# Tuning a nanobody against EIIAB-Man

The target is EIIAB-Man from an uncultured Clostridium sp., possibly a single domain of it.

Target sequence: MVSIIIATHGKLAEGLLDSLEFITGMKDNIRTLSLERSMDVTEYGRILSDTVKEMDDLSGVIVFTDLFLASPYNQAVLGYRNIGKDDKYYVVSGVNLPMLIEAVNLRAMGKDISEIVAEAVENGKEGIHNFMGEYGQSLSVS

Starting nanobody, numbered sequentially: QVQLQESGGGLVQAGGSLRLSCAASGNTFGFIPMGWYRQAPGKEREFVAAISWLGSTKYADSVKGRFTISRDNAKNTVYLQMNSLKPEDTAVYYCASLDEEYWGQGTQVTVSS

Computed backbone of the complex, before any changes:
């Protein structure tokens, strides 16, 4: 089973997992790692790397992070150097519920990890709509 | 409790088409993938097709290009459009959640040569 880690500033990771379980009933092989205000970033990175190693069952690991180029993302990317050549390891920024919903659905369907990541990223983007932006453009065309 | 009810099975000539439906009743189950499985007499149950909540699909190699899975989430219904049917497609077809917690009773599909 592909492993999922949600790594964010503060309790966002916990809130995302809570909502994901509420919506899908799925939380197996999913962990959260919150960067707390008092936490040293290097220690956070060590804990994240240890978590990846603990969860690795040869199916691969996806680390979903909140902000591109922020500490959780950067520590996950740095942890790539500690991953064996045959391990599948992916880091994704900008995590949201549509992304996580698709990831757990496709994992349950037995999709390959690279396909899970690609489709989760795409569905994360496609799940974002600005109602007034779309409504205003419709009026402009007519 | 979720209950799954398949319909649309029957007898059809080779090359023909059938559309199976799977309606869920009772409590709604979550935003999870649904699928179709089949079991021919004396054989193990095999995967046919699956669809994610958001519409991504997966097919067994033996049915690719001939079968199409779809879902209508507002109606809690999953469909299997089966085209270009072959005698080897003869089986009982089951609708199920991919976590295998919920199964329908099955519908017989028989393809005559």
């Amino acid at each position: 089973m592909v492993s999922i880690i949600i790594a964010t500033h503060g309790k966002l990771a916990e809130g995302l997992l809570d909502s994901l379980e509420f919506i899908t009933g799925m939380k197996d092989n999913i962990r959260t790692l919150s960067l707390e205000r008092s936490m040293d970033v290097t220690e956070y990175g060590r804990i994240l790397s240890d978590t990846v190693k603990e969860m690795d069952d040869l199916s691969g690991v996806i680390v979903f992070t909140d902000l591109f180029l922020a500490s959780p993302y950067n520590q996950a990317v740095l942890g790539y150097r500690n991953i064996g050549k045959d391990d599948k390891y992916y880091v994704v920024s900008g995590v949201n519920l549509p992304m996580l919903i698709e990831a757990v659905n496709l994992r349950a369907m037995g999709k390959d990890i690279s396909e899970i990541v690609a489709e989760a990223v795409e569905n994360g983007k496609e799940g974002i709509h600005n109602f007034m932006g779309e409504y205003g453009q419709s009026l402009s065309v007519s | 409790q979720v209950q799954l009810q398949e319909s649309g099975g029957g007898l059809v000539q080779a090359g023909g088409s059938l559309r199976l439906s799977c309606a869920a009743s009772g409590n709604t189950f979550g935003f999870i993938p649904m699928g179709w499985y089949r079991q021919a007499p004396g054989k193990e149950r095999e995967f046919v097709a699956a669809i994610s909540w958001l519409g991504s699909t997966k097919y067994a190699d033996s049915v690719k290009g001939r079968f199409t899975i779809s879902r209508d989430n507002a109606k809690n219904t999953v469909y299997l459009q089966m085209n270009s049917l072959k005698p080897e497609d003869t089986a009982v077809y089951y609708c199920a959640s991919l976590d295998e917690e919920y199964w329908g009773q099955g519908t017989q599909v028989t393809v005559s040569s």

All structures and effects below come from a structural model, so they are plausible predictions that no experiment has checked.

## 1. S56→T

The binder's S56, in CDR2, hydrogen bonds to the target's E102 and E119. Threonine here is expected to enhance affinity, and this mutant becomes the incumbent, the design that subsequent changes build on. T56 keeps the bond to E102 and rests against L106 and E119, so its extra methyl probably adds useful packing.

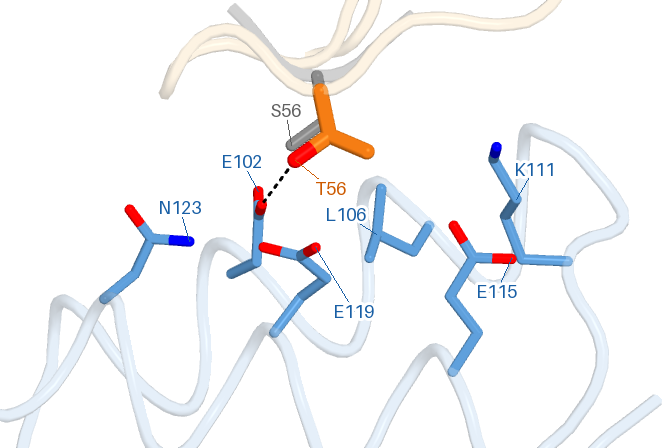
S56→T with target residues E102, L106, K111, E115, E119 and N123, showing the old side chain in gray, the new in orange and the target in blue. Here and below, any dashes link polar atoms that lie close in one sampled model; only those that persist from model to model count as bonds in the text.

## 2. L54→F

L54 in CDR2 lies against the target's E102 and N123. The phenylalanine mutant is predicted to bind more tightly and is kept. The ring retains both contacts and also reaches P98 and I101, likely covering more nonpolar surface.

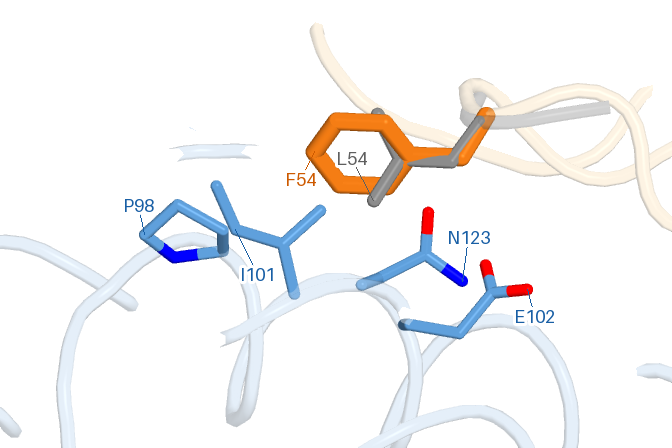
L54→F beside target residues P98, I101, E102 and N123.

## 3. W53→F

W53 in CDR2 hydrogen bonds through its backbone to the target's N105. With phenylalanine, predicted binding is essentially unchanged, and the incumbent stays. The backbone bond persists, which may be why ring size matters little.

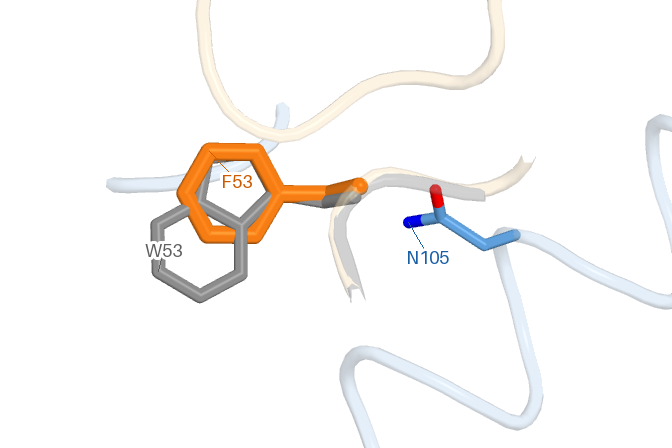
W53→F beside the target's N105.

## 4. I32→L and T56→M

I32 in CDR1 touches the target's T24 and M26, while T56 bonds to E102 and contacts L106 and E119. Predicted binding is sharply reduced, and both changes are dropped. The model cannot place this mutant reliably. Losing the threonine hydroxyl or reshaping position 32 could each be responsible.

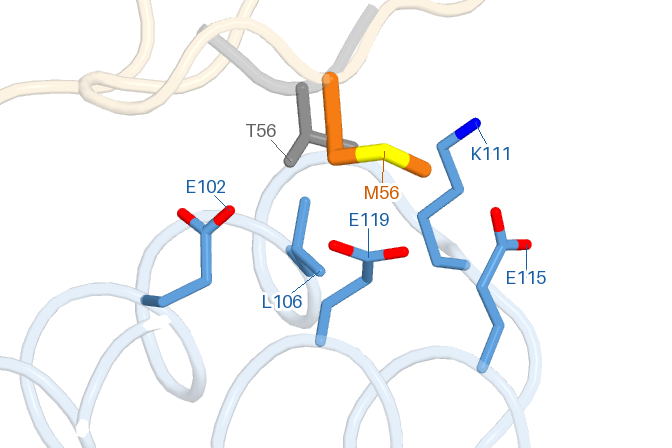
T56→M among target residues E102, L106, K111, E115 and E119.

## 5. S52→E and T57→D

In CDR2, S52 hydrogen bonds to the target's E102 and touches N105, and the backbone of T57 bonds to K111. This pair is expected to reduce affinity greatly and is discarded. No dependable binding geometry emerges. Added negative charge near E102 is a plausible cause, though neither change is isolated.

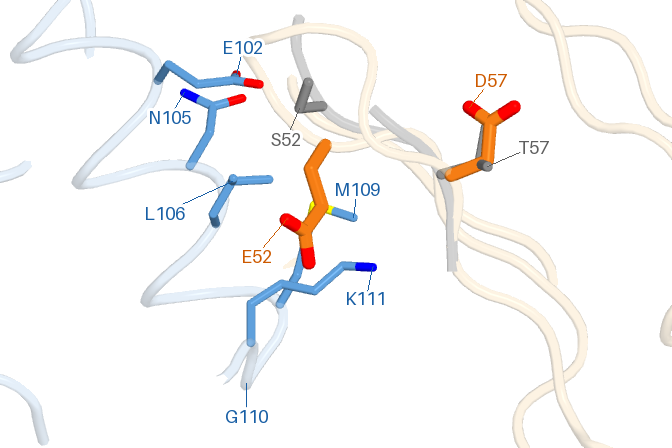
S52→E and T57→D, overlaid on the earlier pose, with target residues including E102, N105 and K111.

## 6. F29→Y and D99→G

Neither F29 in CDR1 nor D99 in CDR3 has a lasting contact with the target. The mutant is predicted to bind more tightly, so both changes carry forward. Y29 makes no consistent contact in this model and G99 only grazes the target's M26, leaving the gain unexplained.

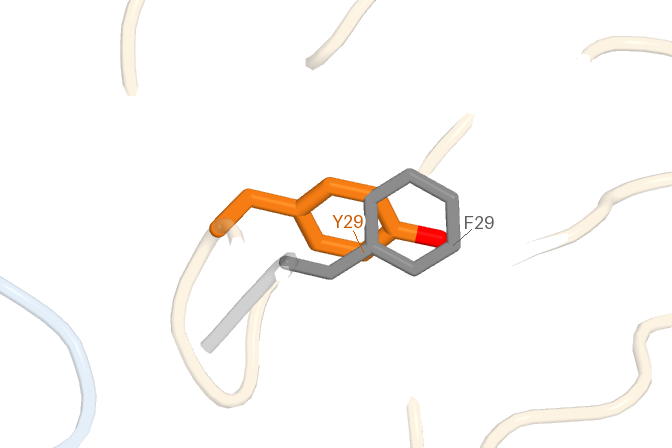
F29→Y, with no target residue near enough to draw.

## 7. T56→D

The binder's T56 hydrogen bonds to the target's E102 and sits against L106 and E119. Aspartate is expected to reduce affinity, so threonine stays. The new carboxylate lies close to E102 and E119, which probably repel it.

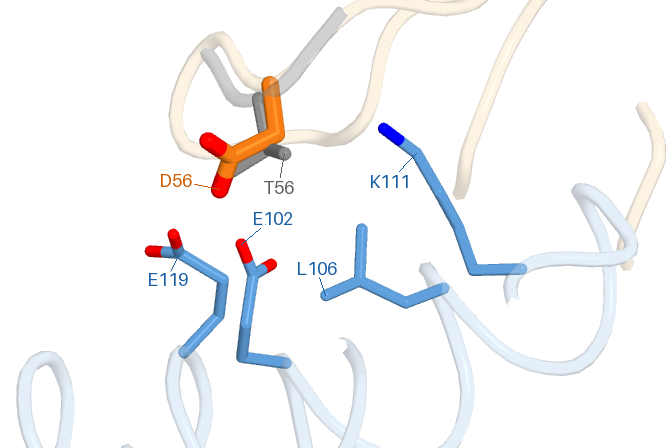
T56→D with target residues E102, L106, K111 and E119.

## 8. S52→G

The binder's S52 bonds to the target's E102 and leans on N105. With glycine, predicted binding is reduced, and serine is retained. G52 only brushes N105 and M109. The lost hydrogen bond is the likely cost, perhaps along with a floppier loop.

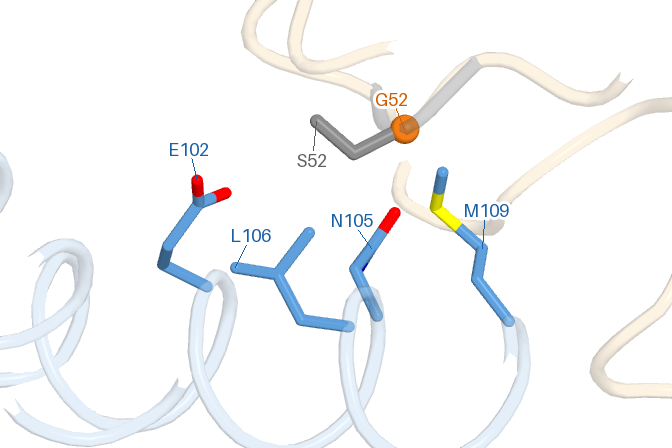
S52→G near target residues E102, N105, L106 and M109.

## 9. F31→H and K58→Y

F31 in CDR1 contacts the target's I23 and I101, and its backbone bonds to N105. K58 in CDR2 hydrogen bonds to the target backbone at M109 and G110 and lies along M109 and K111. The mutant is predicted to bind far more weakly and is set aside. Its placement is uncertain, but a more polar ring at 31 or the loss of lysine's bonds could be to blame.

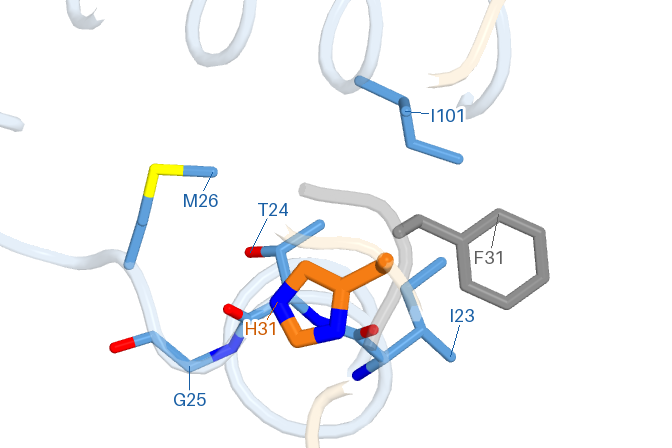
F31→H, overlaid on the earlier pose, with target residues I23, T24, G25, M26 and I101.

## 10. F54→L

The binder's F54 covers the target's P98, I101, E102 and N123. Returning to leucine is expected to reduce affinity, and the incumbent stands. Only the E102 and N123 contacts survive, supporting the idea that the ring's longer reach matters.

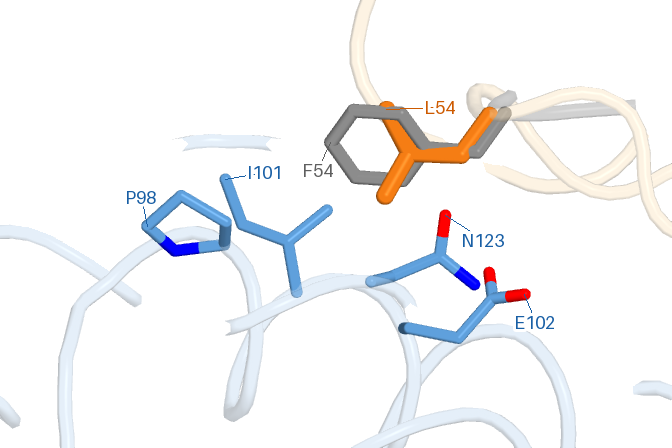
F54→L with target residues P98, I101, E102 and N123.

## 11. G30→Q and W53→F

G30 in CDR1 has a glancing contact with the target's I23, and the backbone of W53 bonds to N105. Predicted binding is improved, making this the new incumbent. Both positions keep the same contacts, which therefore offer no explanation. W53→F alone is neutral in mutant 3, hinting at Q30 or the combination, although the background has since changed.

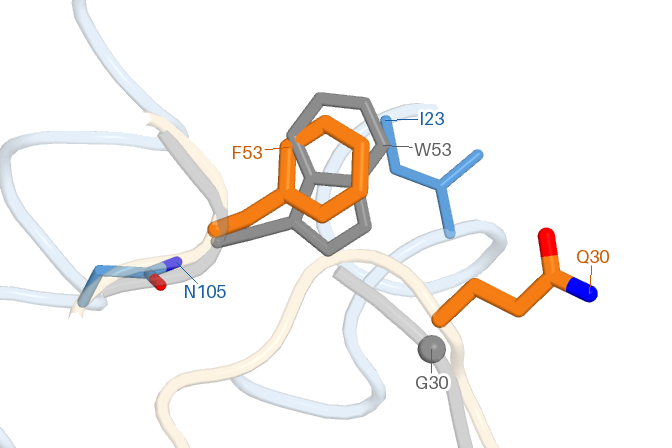
G30→Q and W53→F with the target's I23 and N105.

## 12. Y29→F and L98→S

In the incumbent, Y29 now rests on the target's I23, T24 and G25, and L98 in CDR3 contacts M109. The mutant is predicted to bind more weakly and is not kept. F29 has no stable contact, and S98 merely skims A108. Elsewhere, the binder's T56 loses its packing against E119, and K58 loses its bond to G110. Either change might loosen the wider fit.

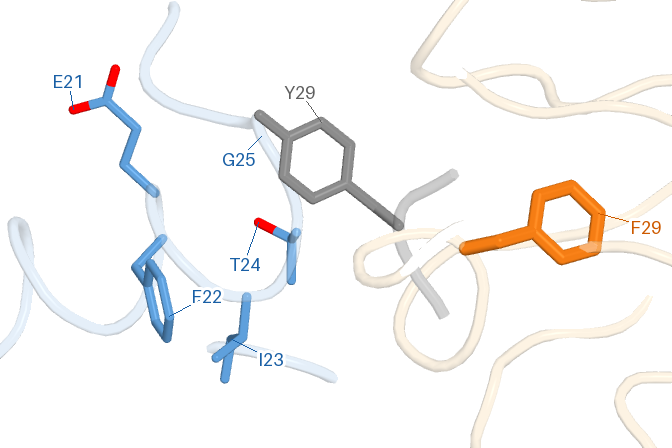
Y29→F beside target residues E21, F22, I23, T24 and G25.

## 13. T56→P

The binder's T56 offers a hydrogen bond to the target's E102 while touching L106 and E119. Predicted binding is reduced with proline, so the incumbent remains. P56 contacts E102 and L106 but cannot donate a hydrogen bond, which probably contributes to the decline. The binder's L98 gains contact with A108, while K58 loses contact with K111.

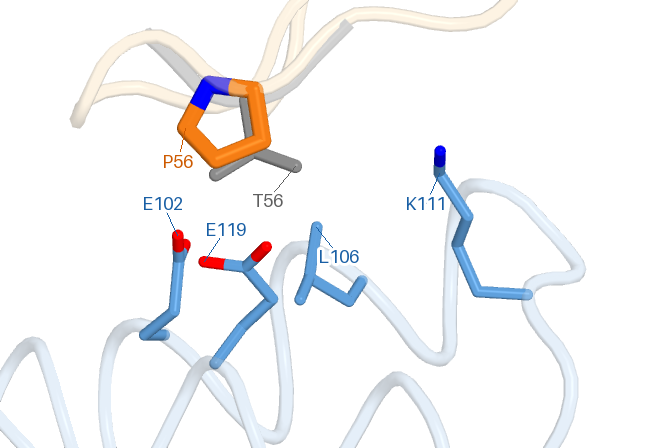
T56→P among target residues E102, L106, K111 and E119.

## 14. Y29→F and F54→L

The binder's Y29 lies on the target's I23, T24 and G25, and F54 on I101, E102 and N123. Reverting both is expected to reduce affinity greatly, and neither change is adopted. F29 loses its steady contacts, and both L54 and the binder's F31 fall out of contact with I101. Weakening two patches together may explain the size of the drop.

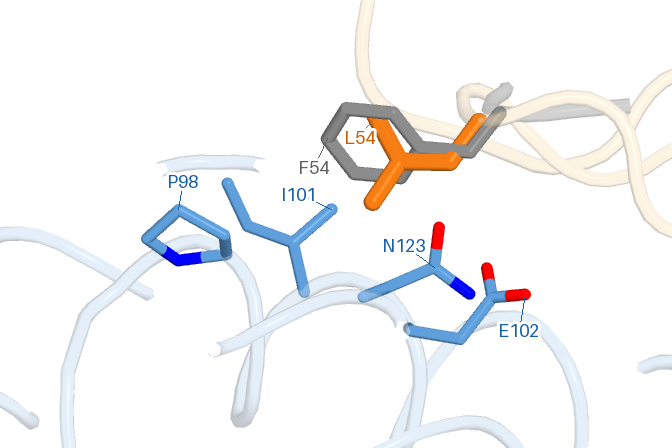
F54→L near target residues P98, I101, E102 and N123.

## 15. K58→Y

The binder's K58 bonds to the target backbone at M109 and G110 and packs against M109 and K111. The tyrosine mutant is predicted to bind much more weakly, so lysine stays. Y58 preserves the packing but not the hydrogen bonds, suggesting that lysine's amino group is what counts. This change alone could account for mutant 9, leaving the effect of F31→H unknown.

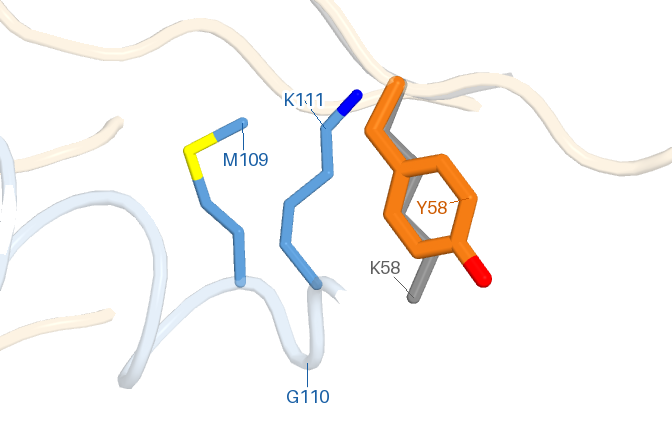
K58→Y with target residues M109, G110 and K111.

## 16. P33→R and S52→R

P33 in CDR1 sits against the target's N105 and M109, while S52 bonds to E102 and touches N105. Predicted binding is greatly reduced, and the incumbent is retained. The model finds no convincing arrangement for the complex. Two long arginines may crowd a space suited to small residues, but their effects cannot be separated.

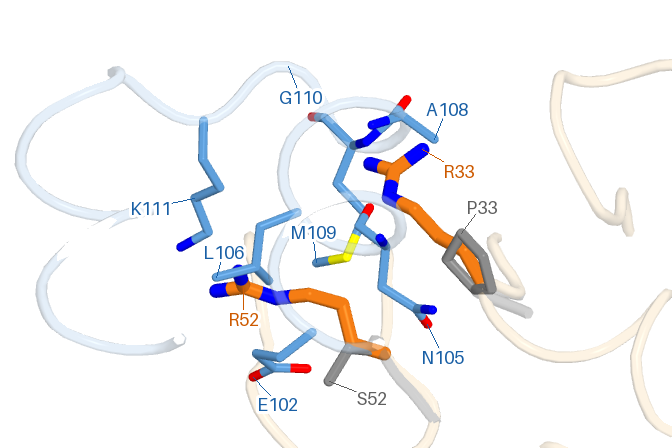
P33→R and S52→R, overlaid on the earlier pose, with target residues including E102, N105 and M109.

## The final design and what the target favors

The best design is mutant 11, which carries F29→Y, G30→Q, W53→F, L54→F, S56→T and D99→G. It is predicted to bind much more tightly than the starting nanobody, with moderate confidence in the modelled interface.

Final sequence: QVQLQESGGGLVQAGGSLRLSCAASGNTYQFIPMGWYRQAPGKEREFVAAISFFGTTKYADSVKGRFTISRDNAKNTVYLQMNSLKPEDTAVYYCASLGEEYWGQGTQVTVSS

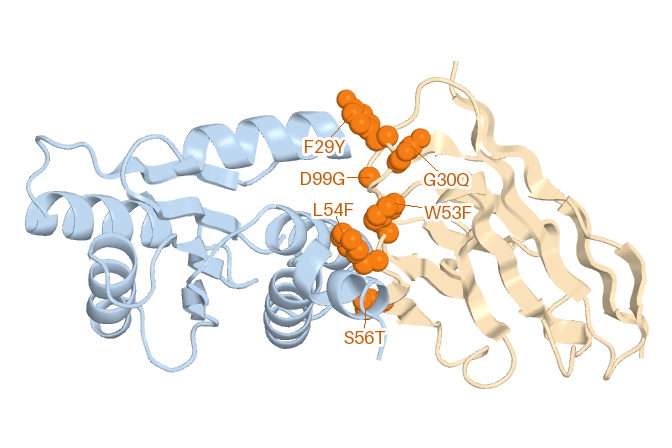
The final complex, with the target in pale blue, the binder in pale orange and side chains that differ from the start as orange spheres.

The predictions favor an interface built around CDR2. They prefer small hydroxyl side chains, S52 and T56, bonding to the target's E102, an aromatic F54 reaching I101, and K58 bonding to the backbone of M109 and G110. Binder positions 53 and 57 interact through their backbones, and 53 accepts either tryptophan or phenylalanine.

Around this core, the binder's Y29, F31 and I32 cover the target's I23 to M26 stretch, while P33, A50 and L98 give nonpolar contact with M109. Tyrosine appears preferable at 29, though none of these positions is tested alone.

The predictions argue against aspartate or proline at 56, glycine at 52, leucine at 54 and especially tyrosine at 58. Long charged residues at 52 also look unfavorable, although that evidence comes only from paired changes.